# Side-chain recognition between a minibinder and a glyoxalase-family protein

The target was a glyoxalase/fosfomycin resistance/dioxygenase domain-containing protein from Bacilli.

Target sequence: MIKAVTYFNFENSLEALEYYKNNFNAEVVTRTMGNDPVFRDMPDEYKMPEEVAKKFVMNAEFNILGRTFMVSDTIGNKPINNEGVNVCFTFDGDNDVERERITEFFYKAIERGCEEVMPLDKTEWTDLYGMFKDPFGITWMVNAVYEEIQ

Starting binder, the first baseline: SDRERAQEKIALAGRLMARVLKERGEDGEVWAQTKDLFEQVKALVGSNASARSYDRIIARLRALLQ

A model of the two together, with the target as the first chain:
Amino acid sequence: MIKAVTYFNFENSLEALEYYKNNFNAEVVTRTMGNDPVFRDMPDEYKMPEEVAKKFVMNAEFNILGRTFMVSDTIGNKPINNEGVNVCFTFDGDNDVERERITEFFYKAIERGCEEVMPLDKTEWTDLYGMFKDPFGITWMVNAVYEEIQ
Amino acid sequence: SDRERAQEKIALAGRLMARVLKERGEDGEVWAQTKDLFEQVKALVGSNASARSYDRIIARLRALLQ
């Protein structure tokens, strides 16, 4: 089965992972650093310096609201531009547990330094929608959806 | 598990790279090809690739040893 996974690139993914863990209740599932023992036998002349390697995220997998994300550090000499791509959590607008979970997520994000782009409120297409931008440049949306019966 | 098998193959690739460089590293083309295979291993780790994905790299490293 083919799946899509949201994959972030940051200059400092350790800092981002700590932020998501503390503020979005993210669960880090796996994390491979540049100095991971799996690279122990690689030739030293190919390796990044230890001080860089120990802070460099080669790959990490984490969960937010039960959904999987991945991240790695950039080998960066180019700016990262996340404009035009957003992460949207849709949820069952008739499920009070999901509504409460999404509401808590949204307001905690605002309290913890995210920029409110659109307040969590009713819109023309749904009765609960909101949009915020995190300190690492990712835009997050929450959107209530409803099952239609015909 | 596939993750454990992948880790074993990554470690094997590293040992093979070290041998290639020790035995043939003065050959500039061998050195460059071995560096490219190292970059491919890094890319596979970054994509959380399955263990089977490393087999071609291991075969190419063994070929460089002759």

Every structure, and the effect of every replacement, was inferred from computational prediction rather than measured.

## The first helix

The first design made the replacement Q7Y, where the binder's Gln7 had rested against target Val38. As a variant of the baseline, it was predicted to be a weaker binder and was set aside. No reliable binding arrangement emerged, so it could only be supposed that a rigid ring suited this site less than a flexible polar chain.

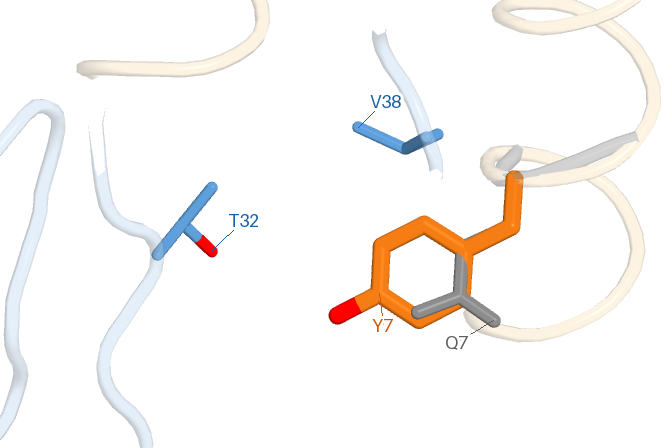
Q7Y overlaid on the baseline pose near target Thr32 and Val38, with the old side chain gray, the new one orange and target residues blue. Each close-up shows one of several predicted models, with close polar atoms joined by dashes; the text goes by what most predictions agree on, which may be fewer bonds.

I10Y changed the binder's Ile10, which also touched target Val38. This replacement weakened the predicted interaction, and isoleucine stayed. The variant could not be placed with confidence; tyrosine may have been the wrong shape for a site occupied by a compact, branched side chain.

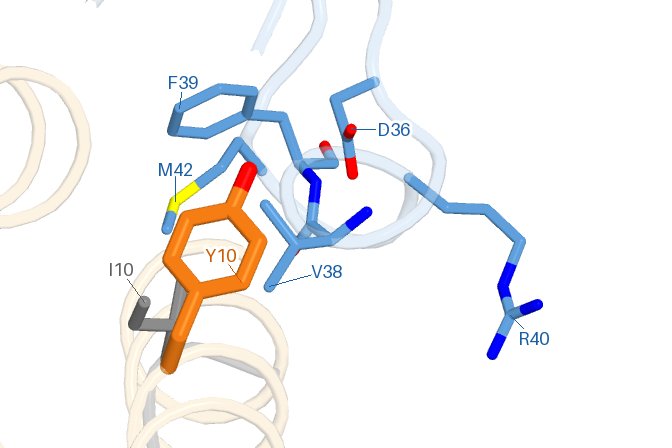
I10Y overlaid on the baseline pose near target Val38, Phe39 and Met42.

L21K altered the binder's Leu21, which lay against target Pro43, Glu45 and Tyr46. The expected strength of binding shrank, and the baseline stood. The new contacts were uncertain. Although lysine might have paired with the glutamate, leucine's nonpolar cover for the two rings probably mattered more.

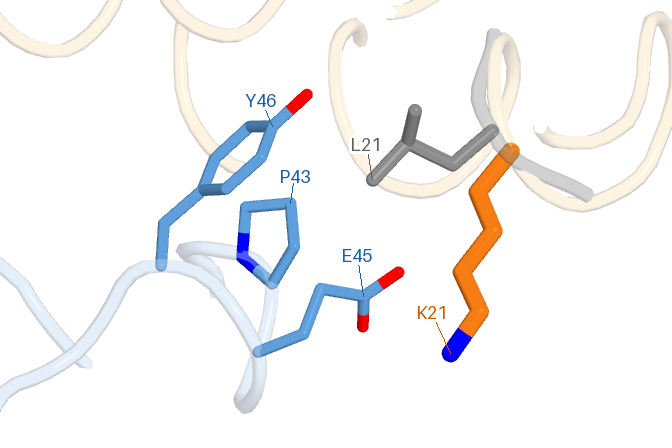
L21K overlaid on the baseline pose beside target Pro43, Glu45 and Tyr46.

## Along the target's short helices

On the binder's second helix, F38Y added a hydroxyl to Phe38, a neighbour of target Met42 and Tyr46. The variant was modelled as a weaker binder and was dropped. Its position on the target was unresolved, but a polar tip on an already large ring may have been hard to accommodate.

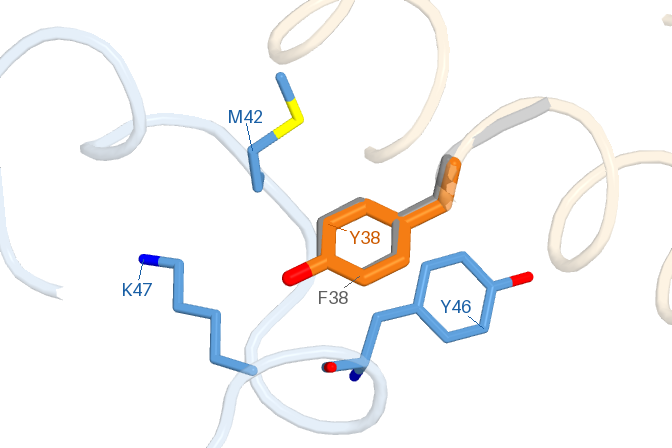
F38Y overlaid on the baseline pose beside target Met42, Tyr46 and Lys47.

Q7R returned to the binder's Gln7, next to target Val38. This replacement greatly strengthened the predicted interaction and entered the baseline. Arg7 kept that contact and formed a salt bridge with target Asp36. Elsewhere, binder Ile10, Val45 and Asn48 gained contacts with target Phe39, Met58 and Met70, respectively, while binder Arg15 lost its salt bridge to target Asp41. Arginine probably suited the site because it combined a nonpolar stem with a positive charge, which glutamine and tyrosine both lacked.

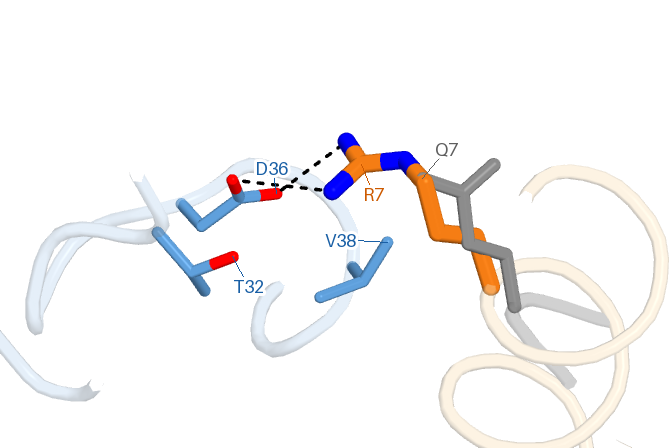
Q7R with target Thr32, Asp36 and Val38.

## The second helix against the target's strands

G46R put a side chain on the binder's Gly46, which had made backbone hydrogen bonds to target Tyr7 and Asn59. The computed strength of binding grew, and this design became the baseline. Arg46 retained those bonds, lay along target Met58 and Ile75, and hydrogen-bonded to target Ser72 and the backbone of Asp73. It appeared to fill space that glycine had left empty.

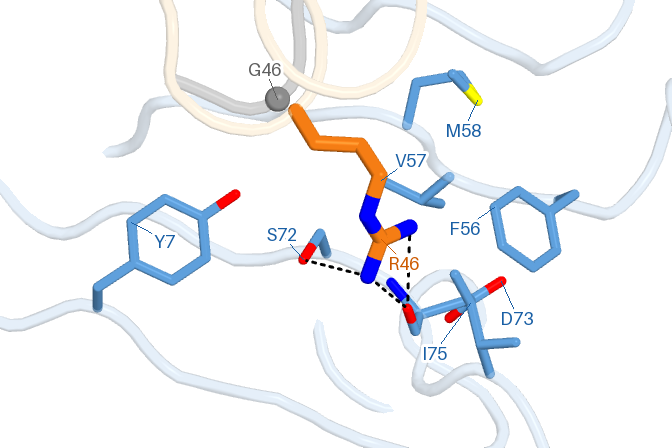
G46R among target Tyr7, Met58, Ser72, Asp73 and Ile75.

R46E reversed the charge of that arginine, which had reached across target Met58 and Ile75 to Ser72 and Asp73. The variant was predicted to be a far weaker binder, so arginine remained. No dependable complex was obtained. A carboxylate would plausibly be unwelcome against nonpolar side chains and close to an aspartate.

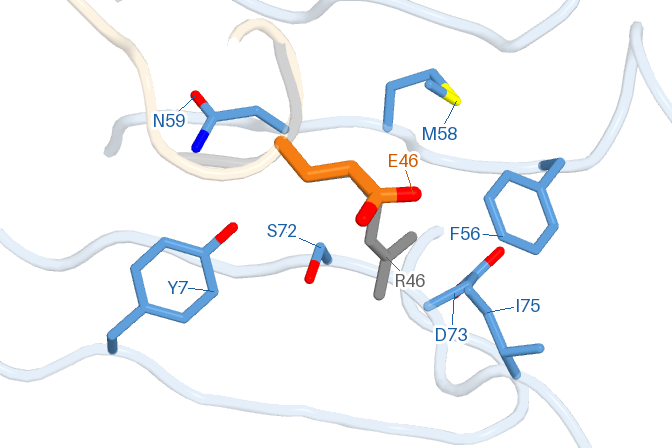
R46E overlaid on the baseline pose near target Met58, Ser72, Asp73 and Ile75.

R46M exchanged the same arginine, with its mixed polar and nonpolar contacts, for an uncharged chain. This left the modelled interaction essentially alone, and the baseline was unchanged. Met46 kept the backbone bonds and touched target Phe56, Met58 and Ile75, while binder Asn48 met target Asn59. Arginine's charge and side-chain hydrogen bonds thus seemed dispensable when a long chain supplied enough nonpolar contact.

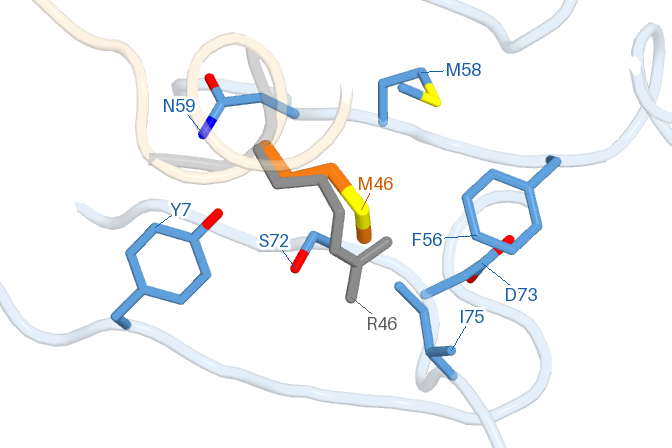
R46M with target Phe56, Met58, Asn59 and Ile75.

## The target surface from Val38 to Tyr46

I10M replaced the binder's Ile10, by then in contact with both target Val38 and Phe39. Predicted binding strength shrank sharply, and the replacement was discarded. Met10 touched only the valine. Binder Arg7, Arg15 and Met17 also lost their respective packing against target Val38, Asp41 and Pro43. New contacts from binder Phe38 and Lys42 to target Phe39, and a salt bridge from binder Arg3 to target Glu61, did not compensate. Together with I10Y, this suggested that isoleucine's shape helped seat the first helix.

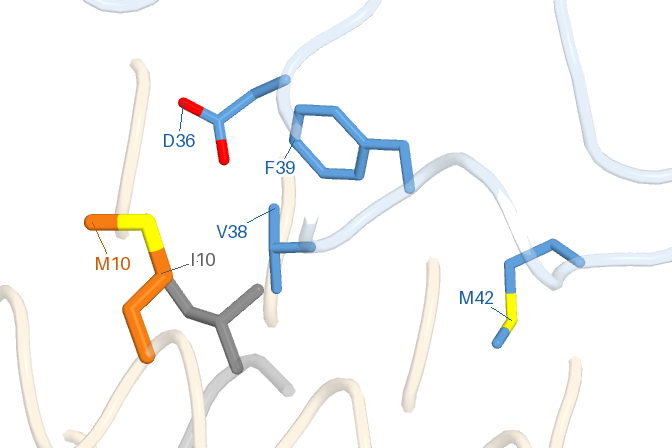
I10M with target Asp36, Val38, Phe39 and Met42.

F38V shortened the binder's Phe38, whose ring met target Met42 and Tyr46. The variant was computed to be about as effective a binder as the baseline and was not adopted. Val38 kept only the tyrosine contact. Target Tyr46 lost its packing with binder Trp31 and its bond to the backbone of binder Lys35, but its own backbone gained a bond from binder Lys42. Binder Ala18 also reached target Pro43. These exchanges may have balanced, with the site accepting a smaller nonpolar group more readily than an added hydroxyl.

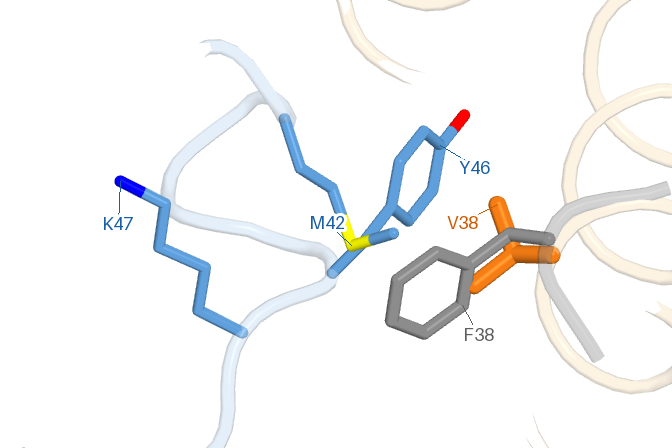
F38V beside target Met42, Tyr46 and Lys47.

M17Y introduced a ring at the binder's Met17, which leaned on target Pro43. The replacement greatly weakened the predicted interaction and was not kept. Tyr17 touched target Pro43 and Tyr46, while binder Thr34 lost contact with the latter. Crowding was possible, but the contacts did not explain so large an effect.

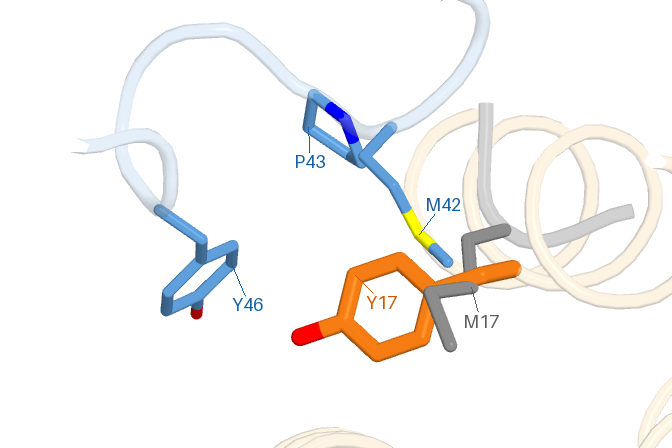
M17Y with target Met42, Pro43 and Tyr46.

G14M enlarged the binder's Gly14, which only grazed target Asp41, Met42 and Pro43. The expected strength of binding persisted, and the baseline kept glycine. Met14 settled against target Phe39, Asp41 and Met42, but binder Trp31 and Asn48 lost packing with target Tyr46 and Met70, respectively. The local gain was perhaps offset by these losses.

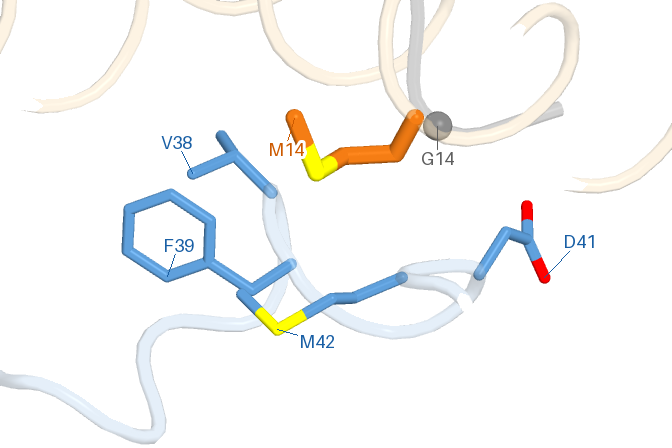
G14M among target Val38, Phe39, Asp41 and Met42.

W31R changed Trp31 on the binder's second helix. The tryptophan had hydrogen-bonded to target Glu45 and engaged target Tyr46 through packing and a backbone hydrogen bond. The variant was predicted to be a stronger binder and became the baseline. Arg31 traded those contacts for a salt bridge with target Glu45, while binder Met17, Ala18 and Leu21 gained contacts with target Tyr46, Pro43 and Glu45, respectively. Both charge pairing and a closer fit of the first helix may have contributed.

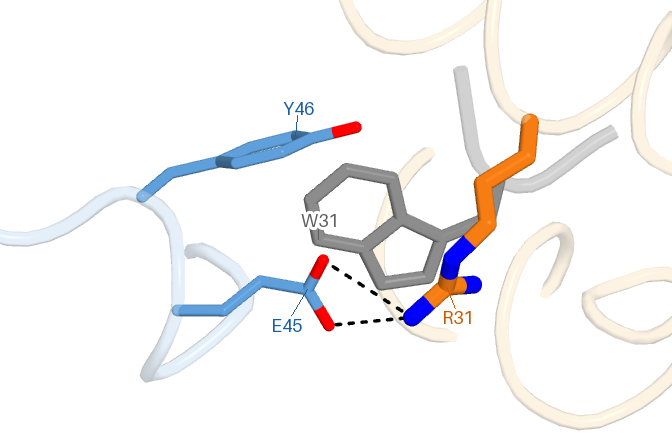
W31R beside target Glu45 and Tyr46.

F38V was then made in this baseline, where binder Phe38 still touched target Met42 and Tyr46. It again left the computed interaction about the same and was not carried forward. Val38 contacted only the tyrosine, and binder Met17 shifted from target Tyr46 to Met42, possibly covering for the missing ring. As before, binder Lys42 took over from Lys35 in hydrogen bonding to target Tyr46.

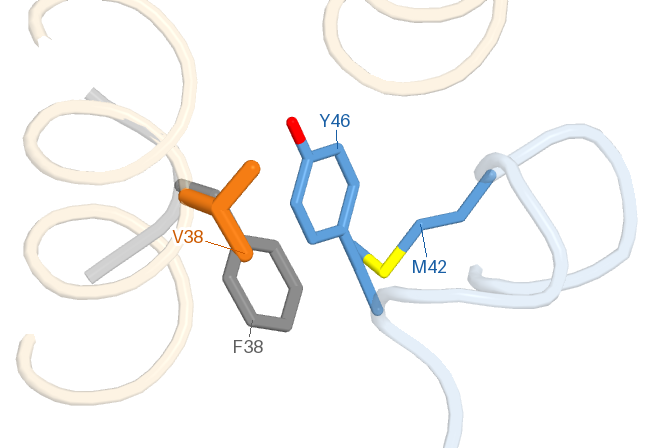
F38V with target Met42 and Tyr46.

## The binder's loops and the helix between them

E26D shortened the binder's Glu26, a loop residue with no consistent target contact. Modelled binding strength held steady, and the baseline stood. Asp26 likewise found no lasting partner, which probably explained the indifference.

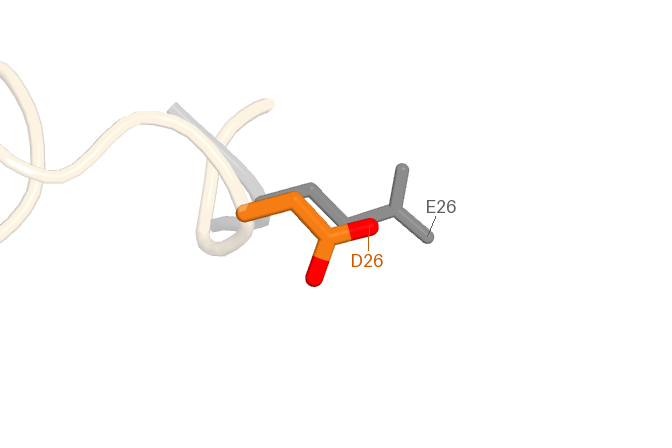
E26D, with no target residue near enough to be drawn.

N48S altered the binder's loop residue Asn48, which hydrogen-bonded to target Glu61. The variant was predicted to be a similarly effective binder, and asparagine was retained. Ser48 touched target Met70 instead, while binder Arg3 formed a salt bridge with target Glu61 that may have made up for the lost bond.

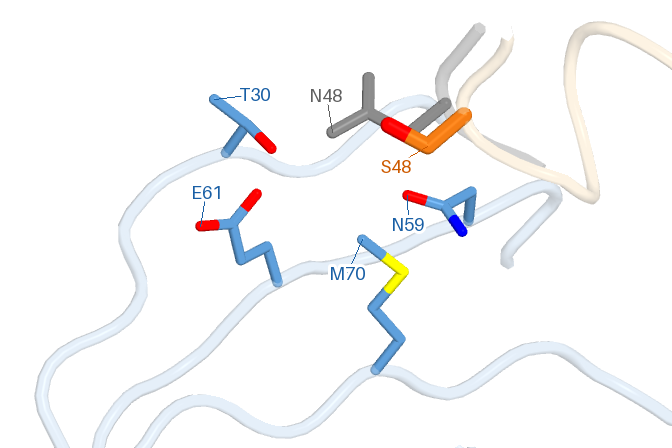
N48S near target Thr30, Asn59, Glu61 and Met70.

T34S removed a methyl group from Thr34, which sat on the binder's second helix against target Tyr46. The replacement left the predicted interaction much as it was and was not taken up. Ser34 hydrogen-bonded to that tyrosine, apparently an even exchange for the packing.

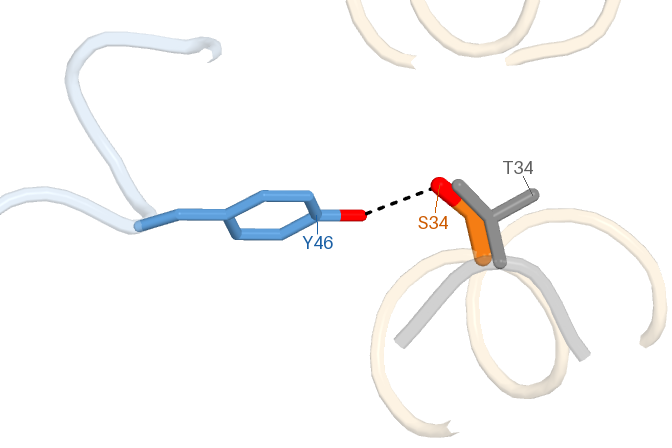
T34S beside target Tyr46.

## The interface as a whole

The best design carried Q7R, G46R and W31R. It had a confidently modelled interface and was predicted to bind far better than the start.

Final sequence: SDRERAREKIALAGRLMARVLKERGEDGEVRAQTKDLFEQVKALVRSNASARSYDRIIARLRALLQ

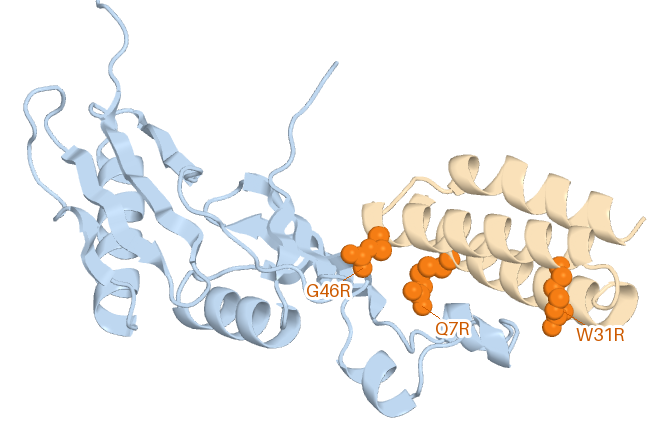
The whole final complex, with the target pale blue, the binder pale orange and side chains that differ from the start as orange spheres.

The predictions favored a nonpolar centre flanked by salt bridges, with arginines at binder positions 7 and 31 facing target Asp36 and Glu45. At binder position 46 they favored a long side chain, arginine or methionine, over target Met58 and Ile75, with the backbone bonded to target Tyr7 and Asn59. In the centre they preferred binder Ile10 against target Val38 and Phe39, and binder Met17 and Leu21 around target Pro43 and Tyr46.

Binder position 38 accepted phenylalanine or valine, and the replacements tried at 14, 26, 34 and 48 made little predicted difference. The predictions argued against tyrosine at binder positions 7, 10, 17 and 38, methionine at 10, lysine at 21 and glutamate at 46.